# Side-chain edits to a minibinder against a STAS/SEC14 domain protein

The starting design was a helical, 74-residue minibinder set against a STAS/SEC14 domain-containing protein from Pseudomonadota.

Target sequence: MDAIYKVEVDPVGNIVRHYLAGFFEPTDVEAYIAARNAAHDKLTCGPNEHVTLVDVRDMKIQQQDIVKAFGGVLADSRHRSRKLAFVVALSLARMQLLRATSSRDAQYFTDPDKAEAWLMAAGDDEAGADAHSGEPQSRVA

Starting binder: SNYSYFFAFFQFLQLLFKKKVLSKEVEKFLESPDFDPNNKDDLLKFAEKIKDSVKKNPKFKEYYDYLKDLLKSQ

Predicted complex (target, then binder):
Amino acid sequence: MDAIYKVEVDPVGNIVRHYLAGFFEPTDVEAYIAARNAAHDKLTCGPNEHVTLVDVRDMKIQQQDIVKAFGGVLADSRHRSRKLAFVVALSLARMQLLRATSSRDAQYFTDPDKAEAWLMAAGDDEAGADAHSGEPQSRVA
Amino acid sequence: SNYSYFFAFFQFLQLLFKKKVLSKEVEKFLESPDFDPNNKDDLLKFAEKIKDSVKKNPKFKEYYDYLKDLLKSQ
């Protein structure tokens, strides 16, 4: 499956929506970065004030150099998102490890509607307790 | 707040599920009430439990080493 990437901006909500699918080659990553940069130029918010949804449900397993390149994309502080949501295939939802990598600023979801709701919330606690698929238990008996 | 590992971790888990590398013992560990998903030491214990399976496949070793280094940098 050839690489598919789409990057769209909703400037009203300051949300950037990424769809990634298939197998990427280095030139596909370069073109995707260019698309992300062009999308970010459409944002009306200040730097790092946008939120990002990344739909990777149709992504194939990539070669290691591609995995490292995407790590570089996410590490780029010039384009860092205030909140990041990854939408992953259902088979990964049963893994406690999704919870282990989640943070205040970044979460994994299996339901894109829950990811959107979490991104649009004003804070971590405003999205409700079940907006996060792996949120740790915080109640004290 | 450093989410640079999100793609690598997603890819590593996808690889583990596709190849059915996780043993029943490892799955039981992940489901244990003692496993804390916010504790990096528990993540390192998970990494240790899959180490032998990773050694059998060089592609998994590259993913494993990259993810392990990222988690330690947190």

All structures were predicted, and effects on binding were computed from them rather than measured.

The binder's first helix laid F6, F7 and F10 against a hydrophobic surface that included target M59, F70, F86 and V88. Nearby, binder Y3 reached target L74, R80 and L84, and the fourth helix met target Q64, V67 and K68. This design was the first baseline.

## Trial 1: Y3N, Y5V

Introduced together, Y3N and Y5V were a predicted setback for binding. N3 kept target L74 and L84 but lost R80, A106 and the hydrogen bond to the S81 backbone. V5 gave up target T101, and the pose shifted. The smaller side chains probably could not span the same surface.

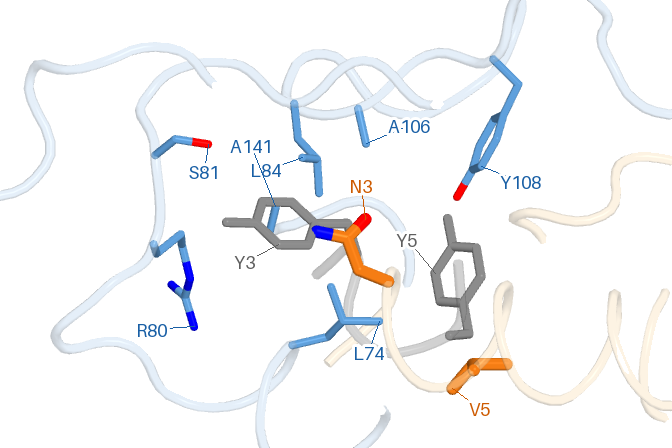
Y3N and Y5V with target L74, R80 and L84, showing old side chains in gray, new ones in orange and target residues in blue. The close-ups each come from a single predicted structure, whose polar contacts are dashed; the text counts only contacts that most of the models share.

## Trial 2: F9L, Q14E, L30S, E62I

Predicted binding after F9L, Q14E, L30S and E62I was weaker. L9 lost target L97 and Y108, E14 left target M59 and I61 for L90, and S30 only grazed target L97. I62 added target K68, apparently too little to compensate.

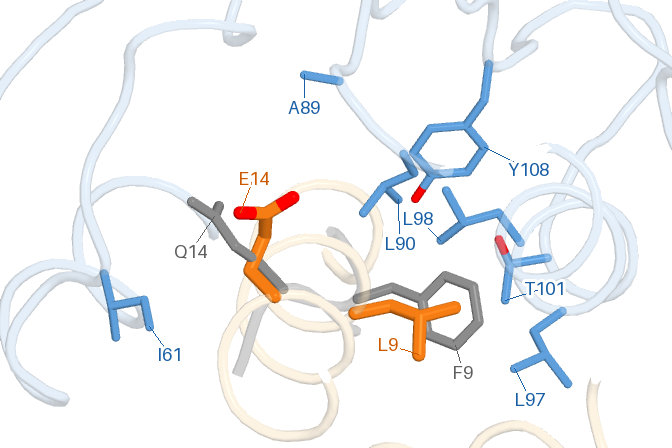
F9L and Q14E with target I61, L90, L97 and Y108.

## Trial 3: F6M, A8Q, Q14E, F35N

Under F6M, A8Q, Q14E and F35N, modelled binding was far worse, and no reliable pose emerged. F6 had lain against target L84, F86 and A106 through Y108, and F35 against target L97. Removing those rings may have been costly, but neither edit was isolated.

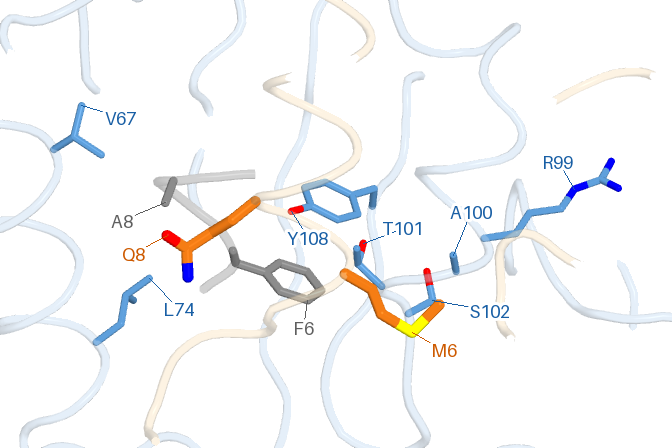
F6M and A8Q overlaid on the baseline pose, with target V67, L74 and Y108.

## Trial 4: S4A, Q14M, E27I, K61Q

The S4A, Q14M, E27I, K61Q variant was a stronger predicted binder and became the baseline. M14 traded a hydrogen bond to the target M59 backbone for packing against K60 and I61, a plausible fit for a flexible nonpolar chain. A4 moved from target L74 and A75 to G71, I27 brushed target A93, and Q61 made no lasting contact. No edit could be credited alone.

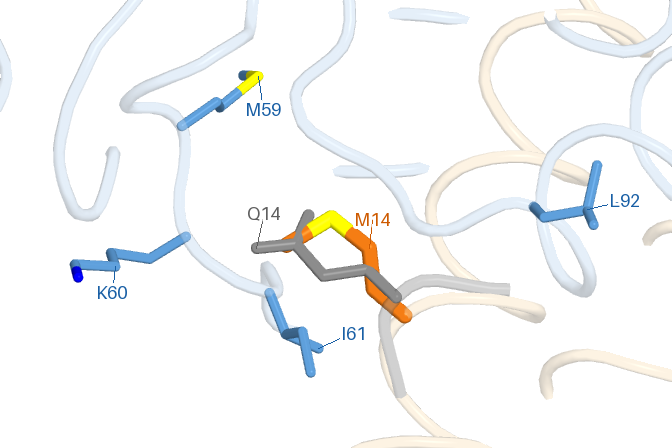
Q14M with target M59, K60, I61 and L92.

## Trial 5: P37K, N38Q, E62S, Y63K

P37K, N38Q, E62S and Y63K signalled a large predicted affinity loss, leaving the binder's placement uncertain. P37 had rested on target R99 and A100, and N38 on R139, so K37 may have met charge repulsion. Y63K also removed a ring that had touched target V67 and hydrogen-bonded to the Q62 backbone.

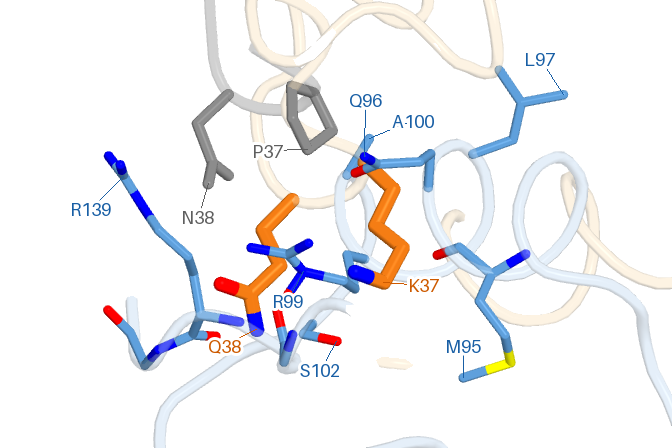
P37K and N38Q overlaid on the baseline pose, with target R99, A100 and R139.

## Trial 6: S1D, Y3T, K18I, Y66K

If tested, the S1D, Y3T, K18I, Y66K variant would be expected to fall far behind the baseline. It had no dependable pose. The edits removed tyrosines from around target L74 and V67, and may have brought like charges together, with D1 near target D105 and K66 near target K68.

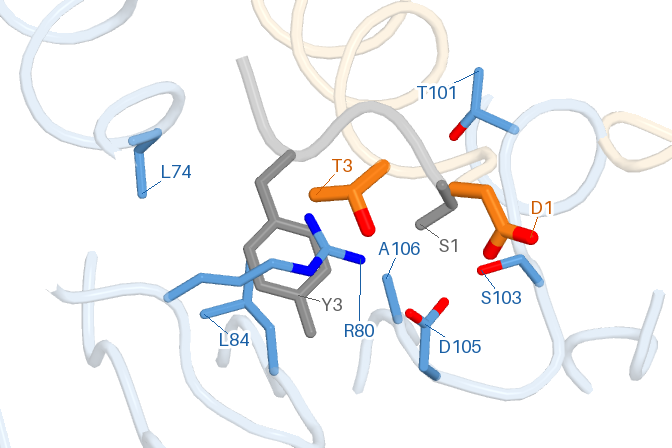
Y3T and S1D overlaid on the baseline pose, with target L74, R80 and D105.

## Trial 7: F6L, M14I, F17Q, Y66Q

Introduced together, F6L, M14I, F17Q and Y66Q were a major predicted setback, with no trustworthy pose. Rings were removed from beside target Y108 (binder F6), A93 and R94 (F17), and V67 and K68 (Y66). The combined loss of packing was a likely cause.

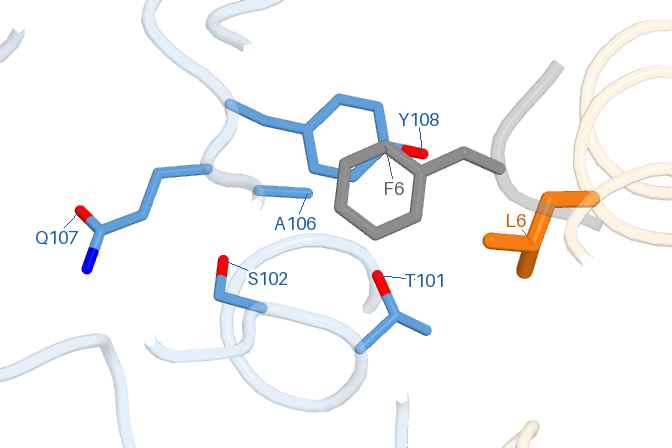
F6L with target T101, A106, Q107 and Y108.

## Trial 8: Q11L, F17W

Predicted binding after Q11L and F17W was weaker. Q11 had hydrogen-bonded to the backbone of target K60 and Q62, which a leucine side chain cannot do, and L11 retained only target V67. The bulkier W17 kept target R94 but lost A93.

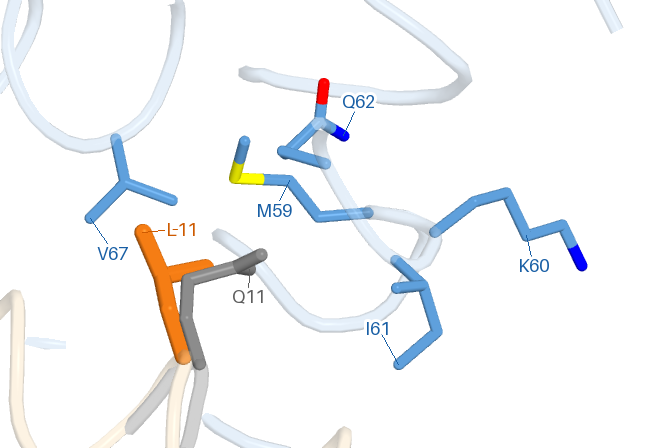
Q11L with target K60, I61, Q62 and V67.

## Trial 9: S1A, F17Q, F35T, E62T

Under S1A, F17Q, F35T and E62T, modelled binding was worse. A1 kept its backbone hydrogen bond to target R80 but, lacking a hydroxyl, lost those to S103 and D105. Q17 and T35 hardly reached the target, while T62 still hydrogen-bonded to target Q64.

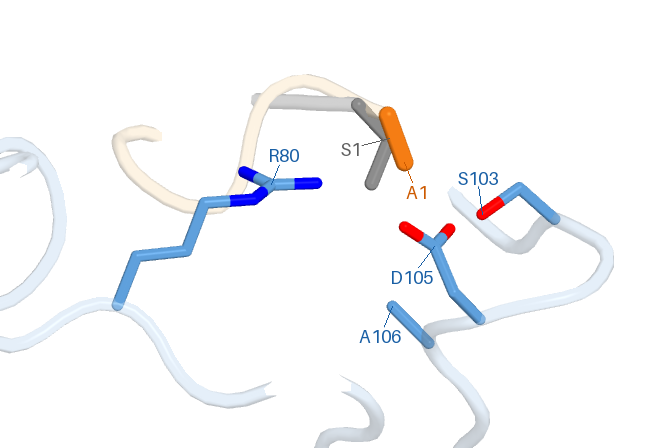
S1A with target R80, S103 and D105.

## Trial 10: E31K, Y63Q

The E31K, Y63Q variant was a weaker predicted binder than the baseline. K31 lost target A93. Q63 lost the hydrogen bond to the target Q62 backbone and only skimmed V67, suggesting that tyrosine's reach and ring mattered here.

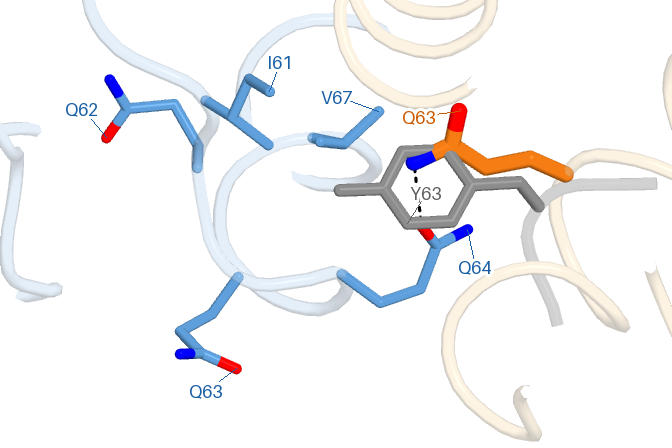
Y63Q with target Q62, Q64 and V67.

## Trial 11: S1R, E31M

S1R and E31M pointed to a possible affinity loss in the prediction. M31 touched target A93 as E31 had. R1 kept the backbone bond to target R80 but lost the bonds to S103 and D105, forming no salt bridge in exchange.

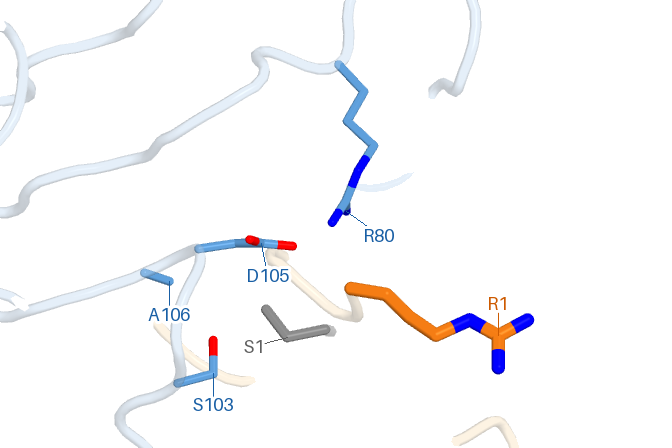
S1R with target R80, S103 and D105.

## Trial 12: F10M, F17M

The F10M, F17M variant was expected to come out ahead of the baseline and was carried forward. M10 kept target V56 and V88 and added Y108. M17 moved from target A93 and R94 to the hydrophobic L92 and M95, and M14 also reached target L92. Flexible methionines may have fitted this surface more closely than rigid rings.

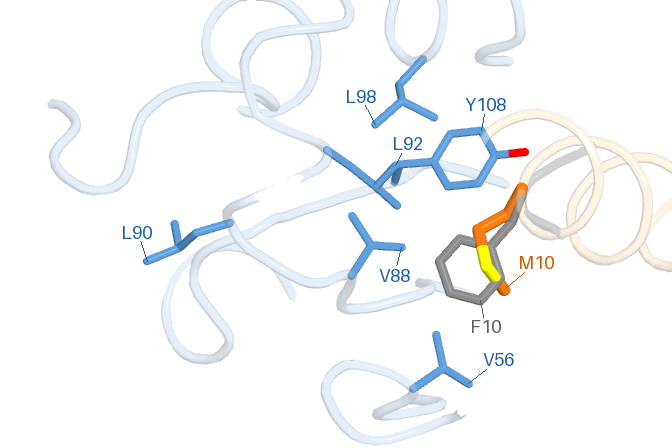
F10M with target V56, V88, L92 and Y108.

## Trial 13: P37Y

Introduced alone, P37Y improved predicted binding and became the baseline. Proline had touched target A100 and T101. Tyrosine instead packed against target L97, R104, Q107 and Y108, and hydrogen-bonded to R104 and the backbone of L97 and Y108. A large ring with a polar tip appeared well suited to this mixed surface.

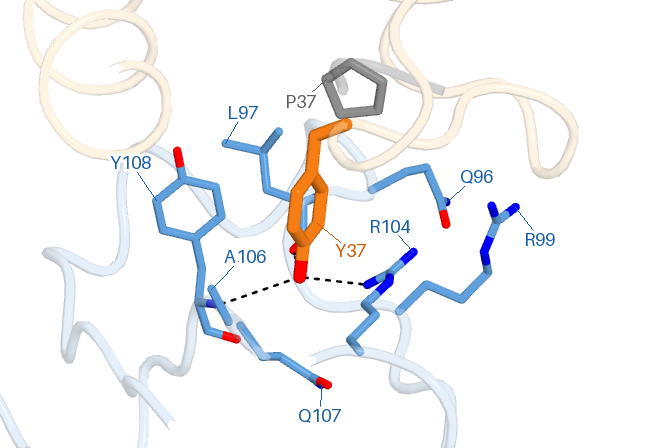
P37Y with target L97, R104, Q107 and Y108, the earlier binder overlaid on the new pose.

## Trial 14: K18E, K59R

Predicted binding after K18E and K59R was about the same, and the baseline was retained. E18 packed against target I61 as lysine had, suggesting that charge mattered little there. R59 added a hydrogen bond to the target Q62 backbone without evident net benefit.

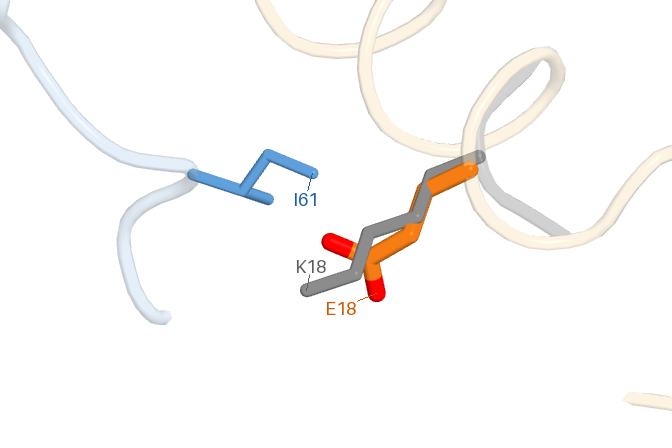
K18E with target I61.

## Trial 15: Y3L

Under Y3L alone, modelled binding was far worse. Leucine kept target L74 and gained F86, but lost R80, L84, D105, A106 and the hydrogen bonds to the S81 and R82 backbone. Hydrophobicity alone apparently could not replace tyrosine's ring and hydroxyl.

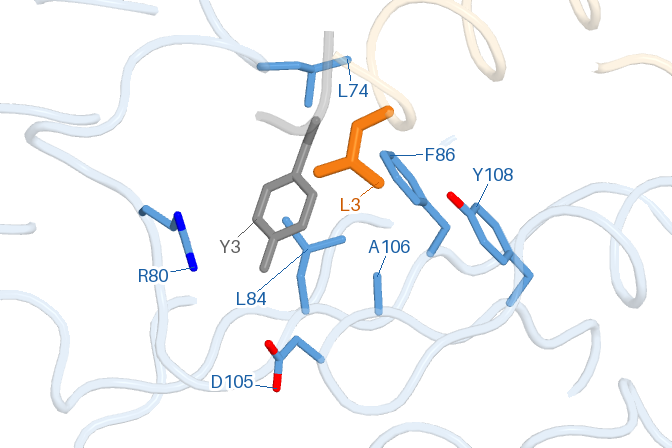
Y3L with target L74, R80, L84 and F86.

## Trial 16: S1A, D36Q

The S1A, D36Q variant was a much weaker predicted binder and could not be placed with confidence. Neutral glutamine could not preserve D36's salt bridge with target R104. This was the likelier cause, since a variant containing S1A had held a pose in trial 9, albeit on an earlier baseline.

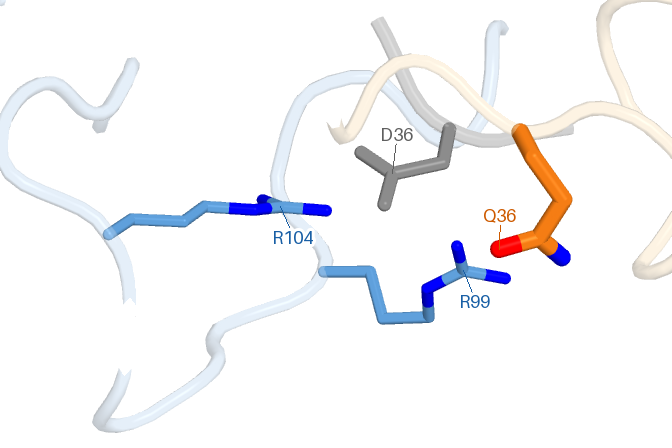
D36Q overlaid on the baseline pose, with target R99 and R104.

## Trial 17: Y3D, F9W, D36F, Y66K

Y3D, F9W, D36F and Y66K signalled a large predicted affinity loss, without a reliable pose. They removed Y3's ring, the salt bridge to target R104 and the ring beside target V67 and K68, while adding bulk near target L97 and Y108. Their effects could not be separated.

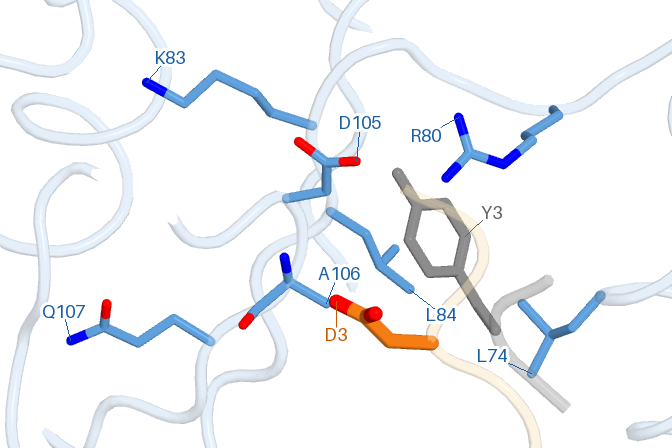
Y3D overlaid on the baseline pose, with target L74, R80, L84 and D105.

## The final design

The best design came from trial 13 and carried S4A, F10M, Q14M, F17M, E27I, P37Y and K61Q. Its interface was confidently modelled, and its predicted binding was far better than the starting design's.

Final binder: SNYAYFFAFMQFLMLLMKKKVLSKEVIKFLESPDFDYNNKDDLLKFAEKIKDSVKKNPKFQEYYDYLKDLLKSQ

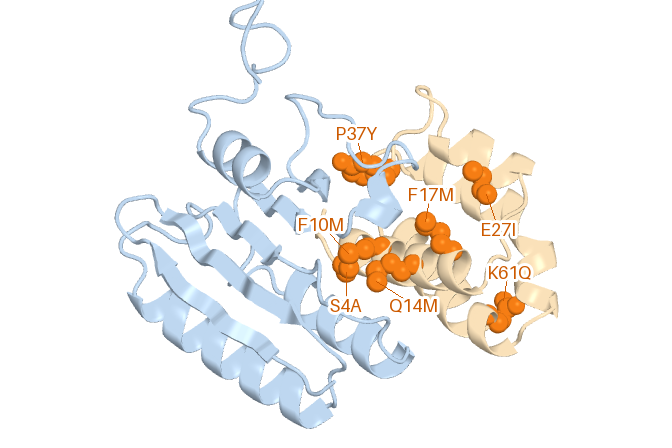
The final complex, with the target in pale blue, the binder in pale orange and side chains that differ from the start as orange spheres.

## What the target wants from a binder

The predictions favored a nonpolar first helix, with phenylalanines at binder positions 6, 7 and 9 and methionines at 10, 14 and 17, covering target I61, F70, F86, V88, L92, M95, L97 and Y108. The methionines arrived in combinations, and F7 was never varied.

Around this core, the predictions favored side chains that both packed and hydrogen-bonded to the target backbone. The clearest evidence, from single edits, was for tyrosine at binder positions 3 and 37. Combined edits also supported keeping binder Q11 and Y63 by target Q62, Y66 by target V67 and K68, S1 by target R80 and D105, and the acidic D36 opposite target R104.

The changes to avoid were replacing Y3 with a smaller residue, stripping several interface rings at once, and removing the polar groups that bonded to the target backbone or R104.